# Reshaping a minibinder for a polyketide cyclase

The binder covers a surface of the *Phenylobacterium* sp. polyketide cyclase where helices meet loops. Aromatic side chains lie alongside positively charged ones, and a loop rich in glycine and serine forms part of the site. The starting design is a helical minibinder of 72 residues.

Target sequence: MTLPVGARAHRRADGRVEGVLTRDFPHSADKVWAHLTAPELLPLWLAEGRVESRLDGFARLDFGQSGSAIDSRVTQAIPLQALDYSWSGPGEPERPLRWRLRAVGPAETRLLLSVTTPEADDPARALAGWDAHLEMLAAALEGVPIKFPFQHFQAVRAALSAELRQGELLAAR

Starting binder: MSEELQELFENLIEVLTDEDKEDIKKMFKAAKKGPDKKAYLPFFADFIFNFFFSMSQEDLEELMDKVLEKIE

In silico complex, binder last:
């Protein structure tokens, strides 16, 4: 498995943390898009569920007892290019999740994921979890799904924690 | 414990930081003092939510019991 292309995070003035994760996949935009939305493909790397690829469609993912269900609305959907919804359930703080795809060749897609976490979350842990799931997505696209890559998660979490701490120290001076 | 849950437990133990372990212990201690001895389950579930695993309440309880036993 390849290491992530990049993972960056910064704390906004309102206290929320915005993270940006990137990947280059040797797969078509159609295939990548299907893995973000289709109920038969989402469980290979993320969870049981479905994301309707239309404005005001629903985004519903189910983690059983191990987490809150995701139940939100799609706020932007441009087929093969953009998909926006909140990573949240009813009554939870907004956690904007913004997928961006760009076909850079017939079987080459650049993916960018923007994740906004509320101040109360542990942002480094949350973003590292997402980055680890992008590794699982890469494997699912290759047809050989893997389990959560804990060592990758740990390394990314440490790097993001350091980046956020450095940003906070600079802001306090 | 199922083979899958055992594998999750072993991997989880390896990546917990000292701060994670202290947070888990605090959740458990707080729950034991309160009226609901299983009040730790939502907090533990939120912790593992970053891994996006689906599991039953029974599996969550078993996993947490093993984690507490190991980190003490």
């Amino acid at each position: 498995m390849t290491l992530p292309v990049g993972a960056r995070a910064h704390r906004r003035a309102d206290g929320r943390v915005e993270g940006v994760l990137t990947r280059d996949f040797p797969h078509s935009a159609d295939k990548v898009w299907a893995h973000l939305t289709a109920p038969e493909l989402l469980p290979l790397w993320l969870a049981e569920g479905r994301v309707e690829s239309r404005l005001d469609g629903f985004a519903r993912l189910d983690f059983g007892q191990s987490g809150s269900a995701i139940d939100s609305r799609v706020t932007q959907a441009i087929p093969l290019q953009a998909l926006d919804y909140s990573w949240s359930g009813p009554g939870e703080p907004e956690r904007p999740l913004r997928w961006r795809l760009r076909a850079v060749g017939p079987a080459e897609t650049r993916l960018l994921l923007s994740v906004t976490t509320p101040e109360a979350d542990d942002p480094a842990r949350a973003l590292a979890g997402w980055d680890a799931h992008l590794e699982m997505l890469a494997a699912a696209l290759e047809g050989v799904p893997i389990k959560f890559p804990f060592q990758h998660f740990q390394a990314v979490r440490a790097a993001l924690s350091a980046e956020l701490r450095q940003g906070e120290l600079l802001a306090a001076r | 414990m199922s083979e899958e849950l055992q594998e999750l437990f072993e991997n989880l133990i390896e990546v917990l930081t000292d701060e994670d372990k202290e947070d888990i212990k605090k959740m458990f201690k707080a729950a034991k003092k309160g009226p609901d001895k299983k009040a730790y389950l939502p907090f533990f579930a939120d912790f593992i939510f970053n891994f996006f695993f689906s599991m039953s309440q029974e599996d969550l309880e078993e996993l947490m019991d093993k984690v507490l036993e190991k980190i003490e």

Every structure and binding effect described here is computed rather than measured. Each variant makes several swaps in the incumbent, the best design so far, and is compared with it. Swaps always refer to binder residues.

## 1. E14L and F51M

With E14L and F51M, computed binding goes down sharply. In the incumbent, E14 on helix 1 only grazes target Q154, whereas F51 on helix 3 nestles against target F148, F150 and F153. The variant has no reliable pose. Losing a ring from this aromatic cluster is a plausible cause, although the swaps cannot be separated. The starting design stays.

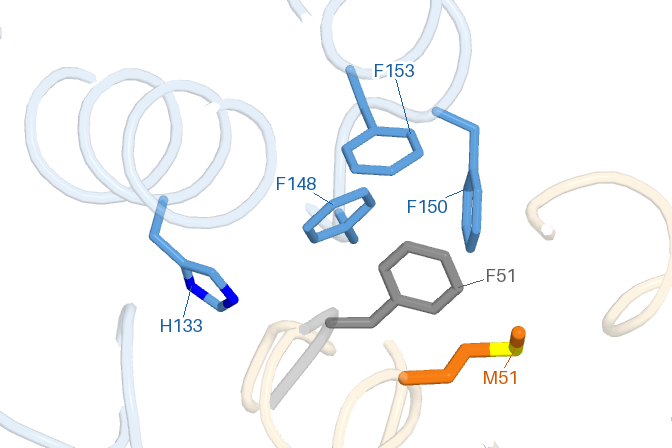
F51M, with the variant laid onto the incumbent's pose, showing the old side chain in gray, the new in orange and target H133, F148, F150 and F153 in blue. Throughout, dashed lines are the polar contacts of just the one model drawn; some don't hold up in repeat predictions, and the text doesn't count them.

## 2. D23E and A45R

The pair D23E and A45R is computed to be favorable. On helix 2, D23 has no steady partner, but the longer glutamate forms a salt bridge with target R125. On helix 3, A45 rests against target S66; arginine extends along target S66, G67 and S68, hydrogen bonding to S68 and the backbone of S66. Added reach may help at either position. Both swaps are carried forward.

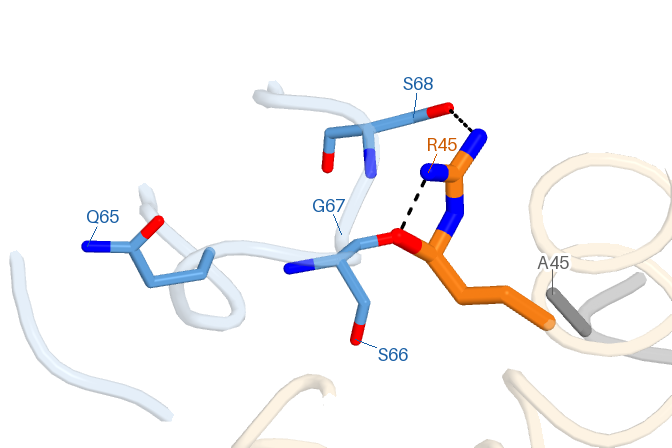
A45R beside target Q65, S66, G67 and S68.

## 3. E23R, F53Y and M55R

Computed binding goes down when E23R, F53Y and M55R are combined. Arginine at binder position 23 replaces the salt bridge to target R125 with a close approach of like charges. In the binder's loop, F53 lies against target L46, F63 and H133 in the incumbent, but tyrosine finds no steady contact. Position 55 remains peripheral.

The pose also shifts: binder D20 loses its bridge to target R125, while binder R45 meets target F63, pairs with E92 and approaches the like-charged R95. Repulsion and lost packing probably outweigh these gains, and the incumbent stands.

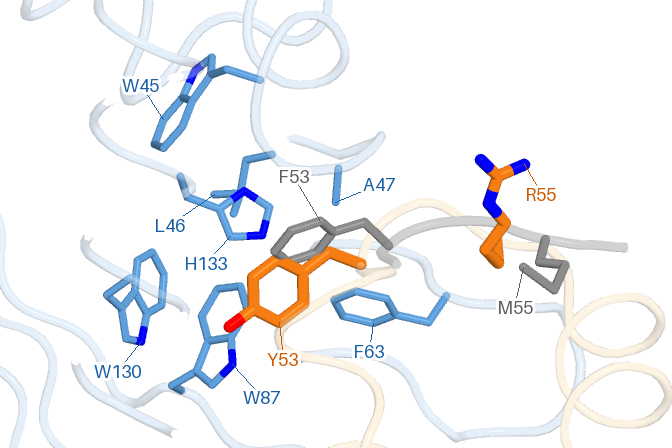
F53Y and M55R, with target residues including L46, F63, W87 and H133.

## 4. N11Q and F47L

N11Q with F47L leaves computed binding about level. Glutamine on helix 1 lies against target F150 as asparagine does, and leucine on helix 3 takes over phenylalanine's contact with target R125. Elsewhere, binder R45 gains contact with target F63, and binder E7 loses its salt bridge to target K147. Position 47 appears able to do without a ring, but neither swap is kept.

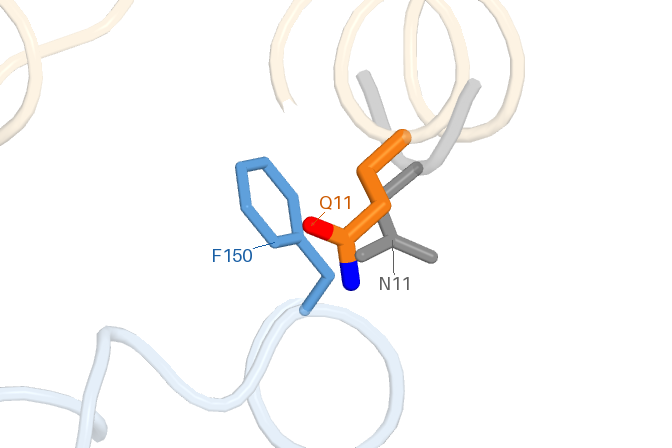
N11Q next to target F150.

## 5. R45G, F53M and S54N

Together, R45G, F53M and S54N are computed to be strongly unfavorable. The variant cannot be placed with confidence, so only the old contacts offer clues. Glycine has no side chain to replace R45's hydrogen bonds to target S66 and S68, and it may weaken helix 3. Methionine removes the ring that meets target L46, F63 and H133, while S54 has only glancing contacts to lose. The incumbent is unchanged.

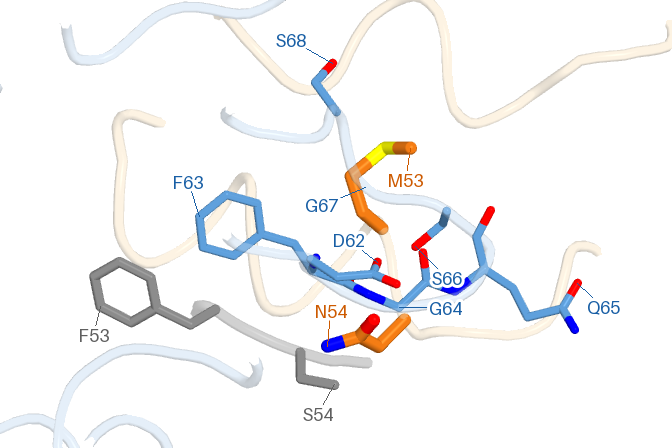
F53M and S54N, with the variant laid onto the incumbent's pose, beside target residues D62 through S68.

## 6. D20E and F51S

D20E and F51S send computed binding far down, leaving no dependable pose. D20 on helix 2 bridges target R125 and R157 while sitting near the like-charged D122, so a longer acid might upset a close fit. Serine at position 51 gives up the large nonpolar face that meets target F148, F150 and F153. This echoes variant 1, though again a second swap clouds the cause. Neither is retained.

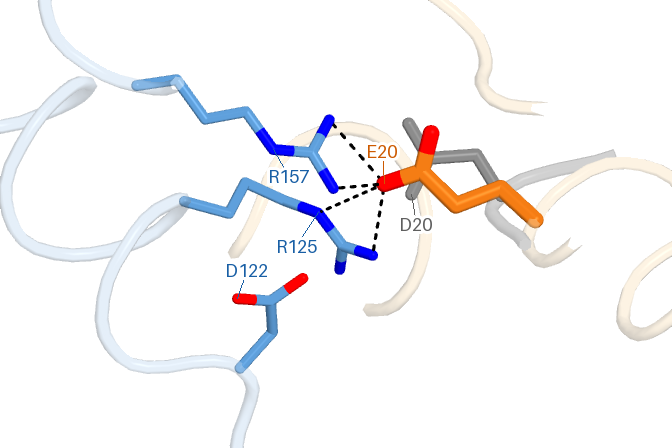
D20E among target D122, R125 and R157.

## 7. N11S and F47W

The combination of N11S and F47W is computed to be unfavorable. Serine still touches target F150, and tryptophan still lies against target R125, but binder V15 loses contact with target F153. A smaller side chain at one site and a bulkier one at the other may disturb the seating of helix 1, although the contacts do not settle this. The incumbent holds.

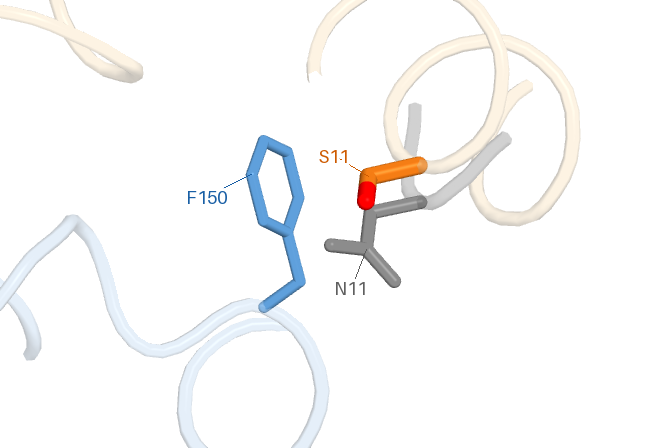
N11S next to target F150.

## 8. E23F and F53K

Computed binding drops steeply with E23F and F53K. Phenylalanine cannot reproduce E23's salt bridge to target R125. Lysine brings a charge to the spot where F53 meets target L46, F63 and H133, and burying a charge is usually costly. Both explanations are inferences, since no trustworthy pose emerges. The swaps are discarded.

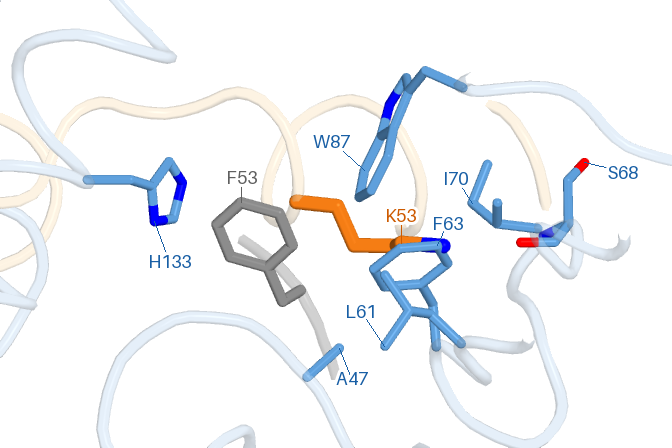
F53K, with the variant laid onto the incumbent's pose, near target residues including F63, W87 and H133.

## 9. V15N and F49W

V15N plus F49W is computed to be highly unfavorable, and the variant's placement is uncertain. In the incumbent, V15 on helix 1 fits against target F150, F153 and Q154, a largely nonpolar patch that probably suits asparagine poorly. F49 on helix 3 contacts target F63 and W87, where tryptophan might be too bulky. Either swap could be responsible, and the incumbent remains.

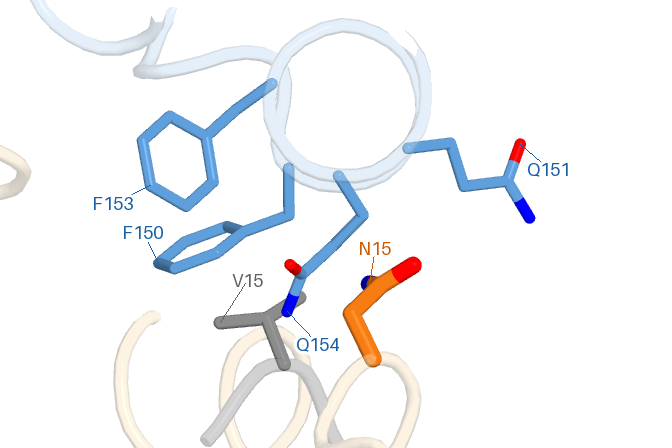
V15N with target F150, Q151, F153 and Q154.

## 10. R45N, F53P and M55L

With R45N, F53P and M55L, computed binding goes down a long way. Asparagine keeps contact with target S68 but loses arginine's hydrogen bonds and its reach across S66 and G67. Proline merely brushes target L46, F63 and G64, in place of phenylalanine's firm packing. Position 55 makes little contact before or after. The losses at 45 and 53 seem the likelier causes, and nothing is carried forward.

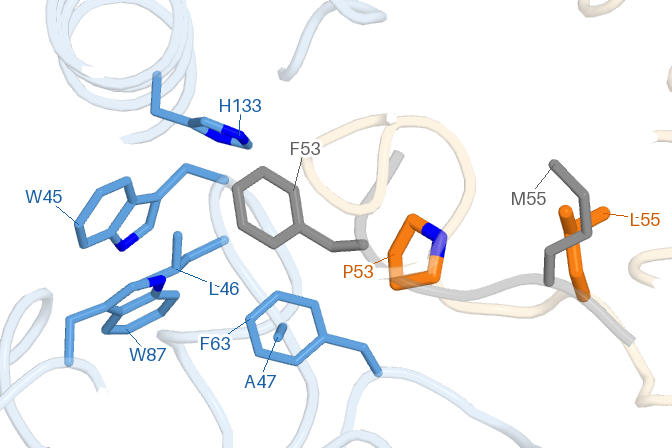
F53P and M55L, with target residues including L46, F63, W87 and H133.

## 11. F49R, N50D and S56P

Computed binding goes up with F49R, N50D and S56P. On helix 3, N50 only skims the target, whereas aspartate settles against target R125 and A126 and forms a salt bridge with R125. Arginine at 49 trades packing against target F63 and W87 for a salt bridge with target E92, despite the nearby positive charge of R95. In the loop, proline lightly touches target Q65 where serine has no steady partner. Better charge pairing is a reasonable explanation, though no swap is isolated. All three enter the new incumbent.

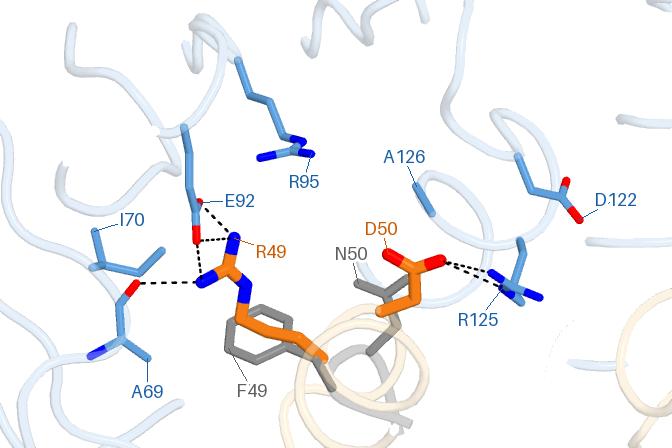
F49R and N50D, with target residues including E92, R95, R125 and A126.

## 12. E7Q, L8I and E14F

The helix 1 swaps E7Q, L8I and E14F are computed to be unfavorable. Neutral glutamine loses the salt bridge to target K147, and isoleucine scarcely reaches target F150, which leucine contacts well. Phenylalanine at 14 makes fuller contact with target Q154.

Elsewhere, binder R45 gains a hydrogen bond to the target S66 backbone, and binder F51 exchanges target R125 for F150. Binder L12 and F53 lose target F150 and F148, respectively. The gains apparently fail to repay the losses, so the incumbent stays.

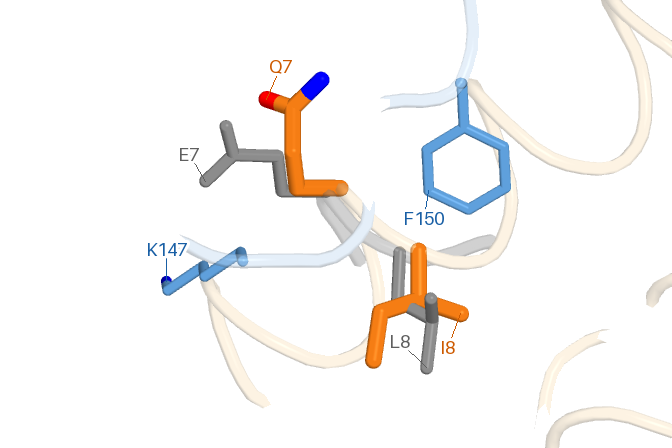
L8I and E7Q beside target K147 and F150.

## 13. L12A, D20N and F52L

L12A, D20N and F52L drive computed binding down heavily, and no convincing pose is found. Alanine shortens a helix 1 side chain that meets target F150. Asparagine removes the charge with which D20 pairs with target R125 and R157. Leucine replaces the loop ring lodged among target F63, W87, G129, W130 and H133. Any of these could matter, and none is kept.

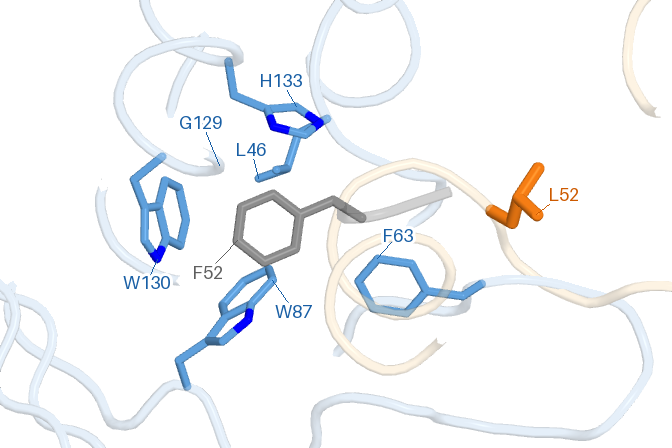
F52L, with the variant laid onto the incumbent's pose, among target L46, F63, W87, G129, W130 and H133.

## 14. G34A and F52M

G34A with F52M is computed to be favorable. Loop position 34 has no steady target contact in either form. Methionine at 52 meets the same target residues as phenylalanine: F63, W87, G129, W130 and H133. Binder L8 loses its contact with target F150, so the contacts alone do not explain the gain. Flexible methionine may fit the pocket better, or alanine may steady the binder's fold. Both swaps pass into the incumbent.

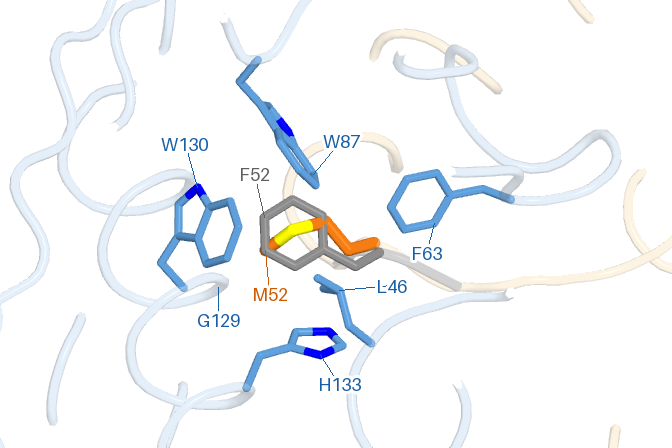
F52M among target L46, F63, W87, G129, W130 and H133.

## 15. E14G and M55L

On making E14G and M55L, computed binding goes down. Glycine replaces a faint contact with target Q154 with a backbone hydrogen bond. The backbone of M55 now pairs with those of target F63 and Q65; with leucine it pairs with that of S66 instead, while other contacts to S66 persist. Target F150 gains binder L8 and F51 but loses L12, and binder F51 leaves target R125. Glycine may loosen helix 1, or the altered loop pairing may fit less well. Neither swap is adopted.

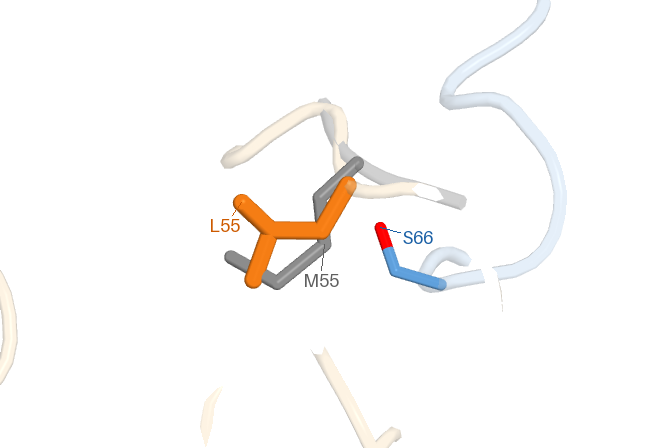
M55L beside target S66.

## The resulting design

The best design overall is variant 14, which carries D23E, G34A, A45R, F49R, N50D, F52M and S56P. Its computed binding is far above that of the start, and its interface is predicted with confidence.

Final binder: MSEELQELFENLIEVLTDEDKEEIKKMFKAAKKAPDKKAYLPFFRDFIRDFMFSMPQEDLEELMDKVLEKIE

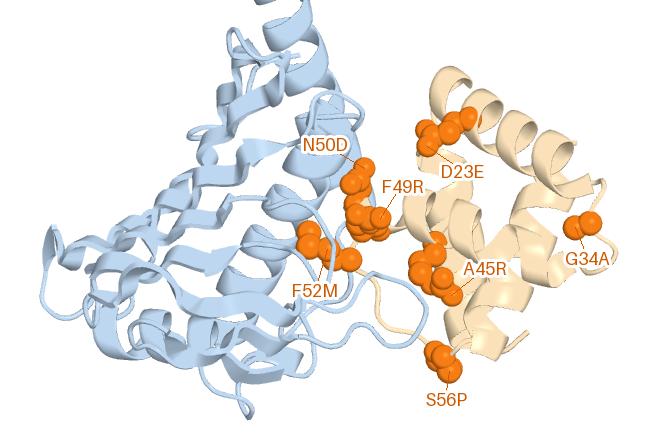
The whole final complex, with the target in pale blue, the binder in pale orange and side chains that differ from the start as orange spheres.

## What this target wants from a binder

The predictions favor acidic side chains around target R125. Binder D20, E23 and D50 all pair with it, and D20 also reaches target R157. Binder E7 pairs with target K147, although one variant loses that bridge with little net effect.

They also favor nonpolar packing on two aromatic patches. Binder L12, V15, F51 and F53 cover the patch formed by target F148, F150 and F153. Binder position 52 occupies the pocket lined by target F63, W87, W130 and H133, with methionine in the best design. Along the target loop from F63 to S66, they favor a long hydrogen bond donor, arginine, at binder position 45, together with backbone hydrogen bonds from binder residues 53 to 55. Rings appear dispensable at binder positions 47 and 49.

Because swaps always come in groups, the cautions are provisional. The predictions argue against removing the acids at binder positions 20 and 23, replacing phenylalanine at 51 or 53, making position 15 polar, or shortening R45.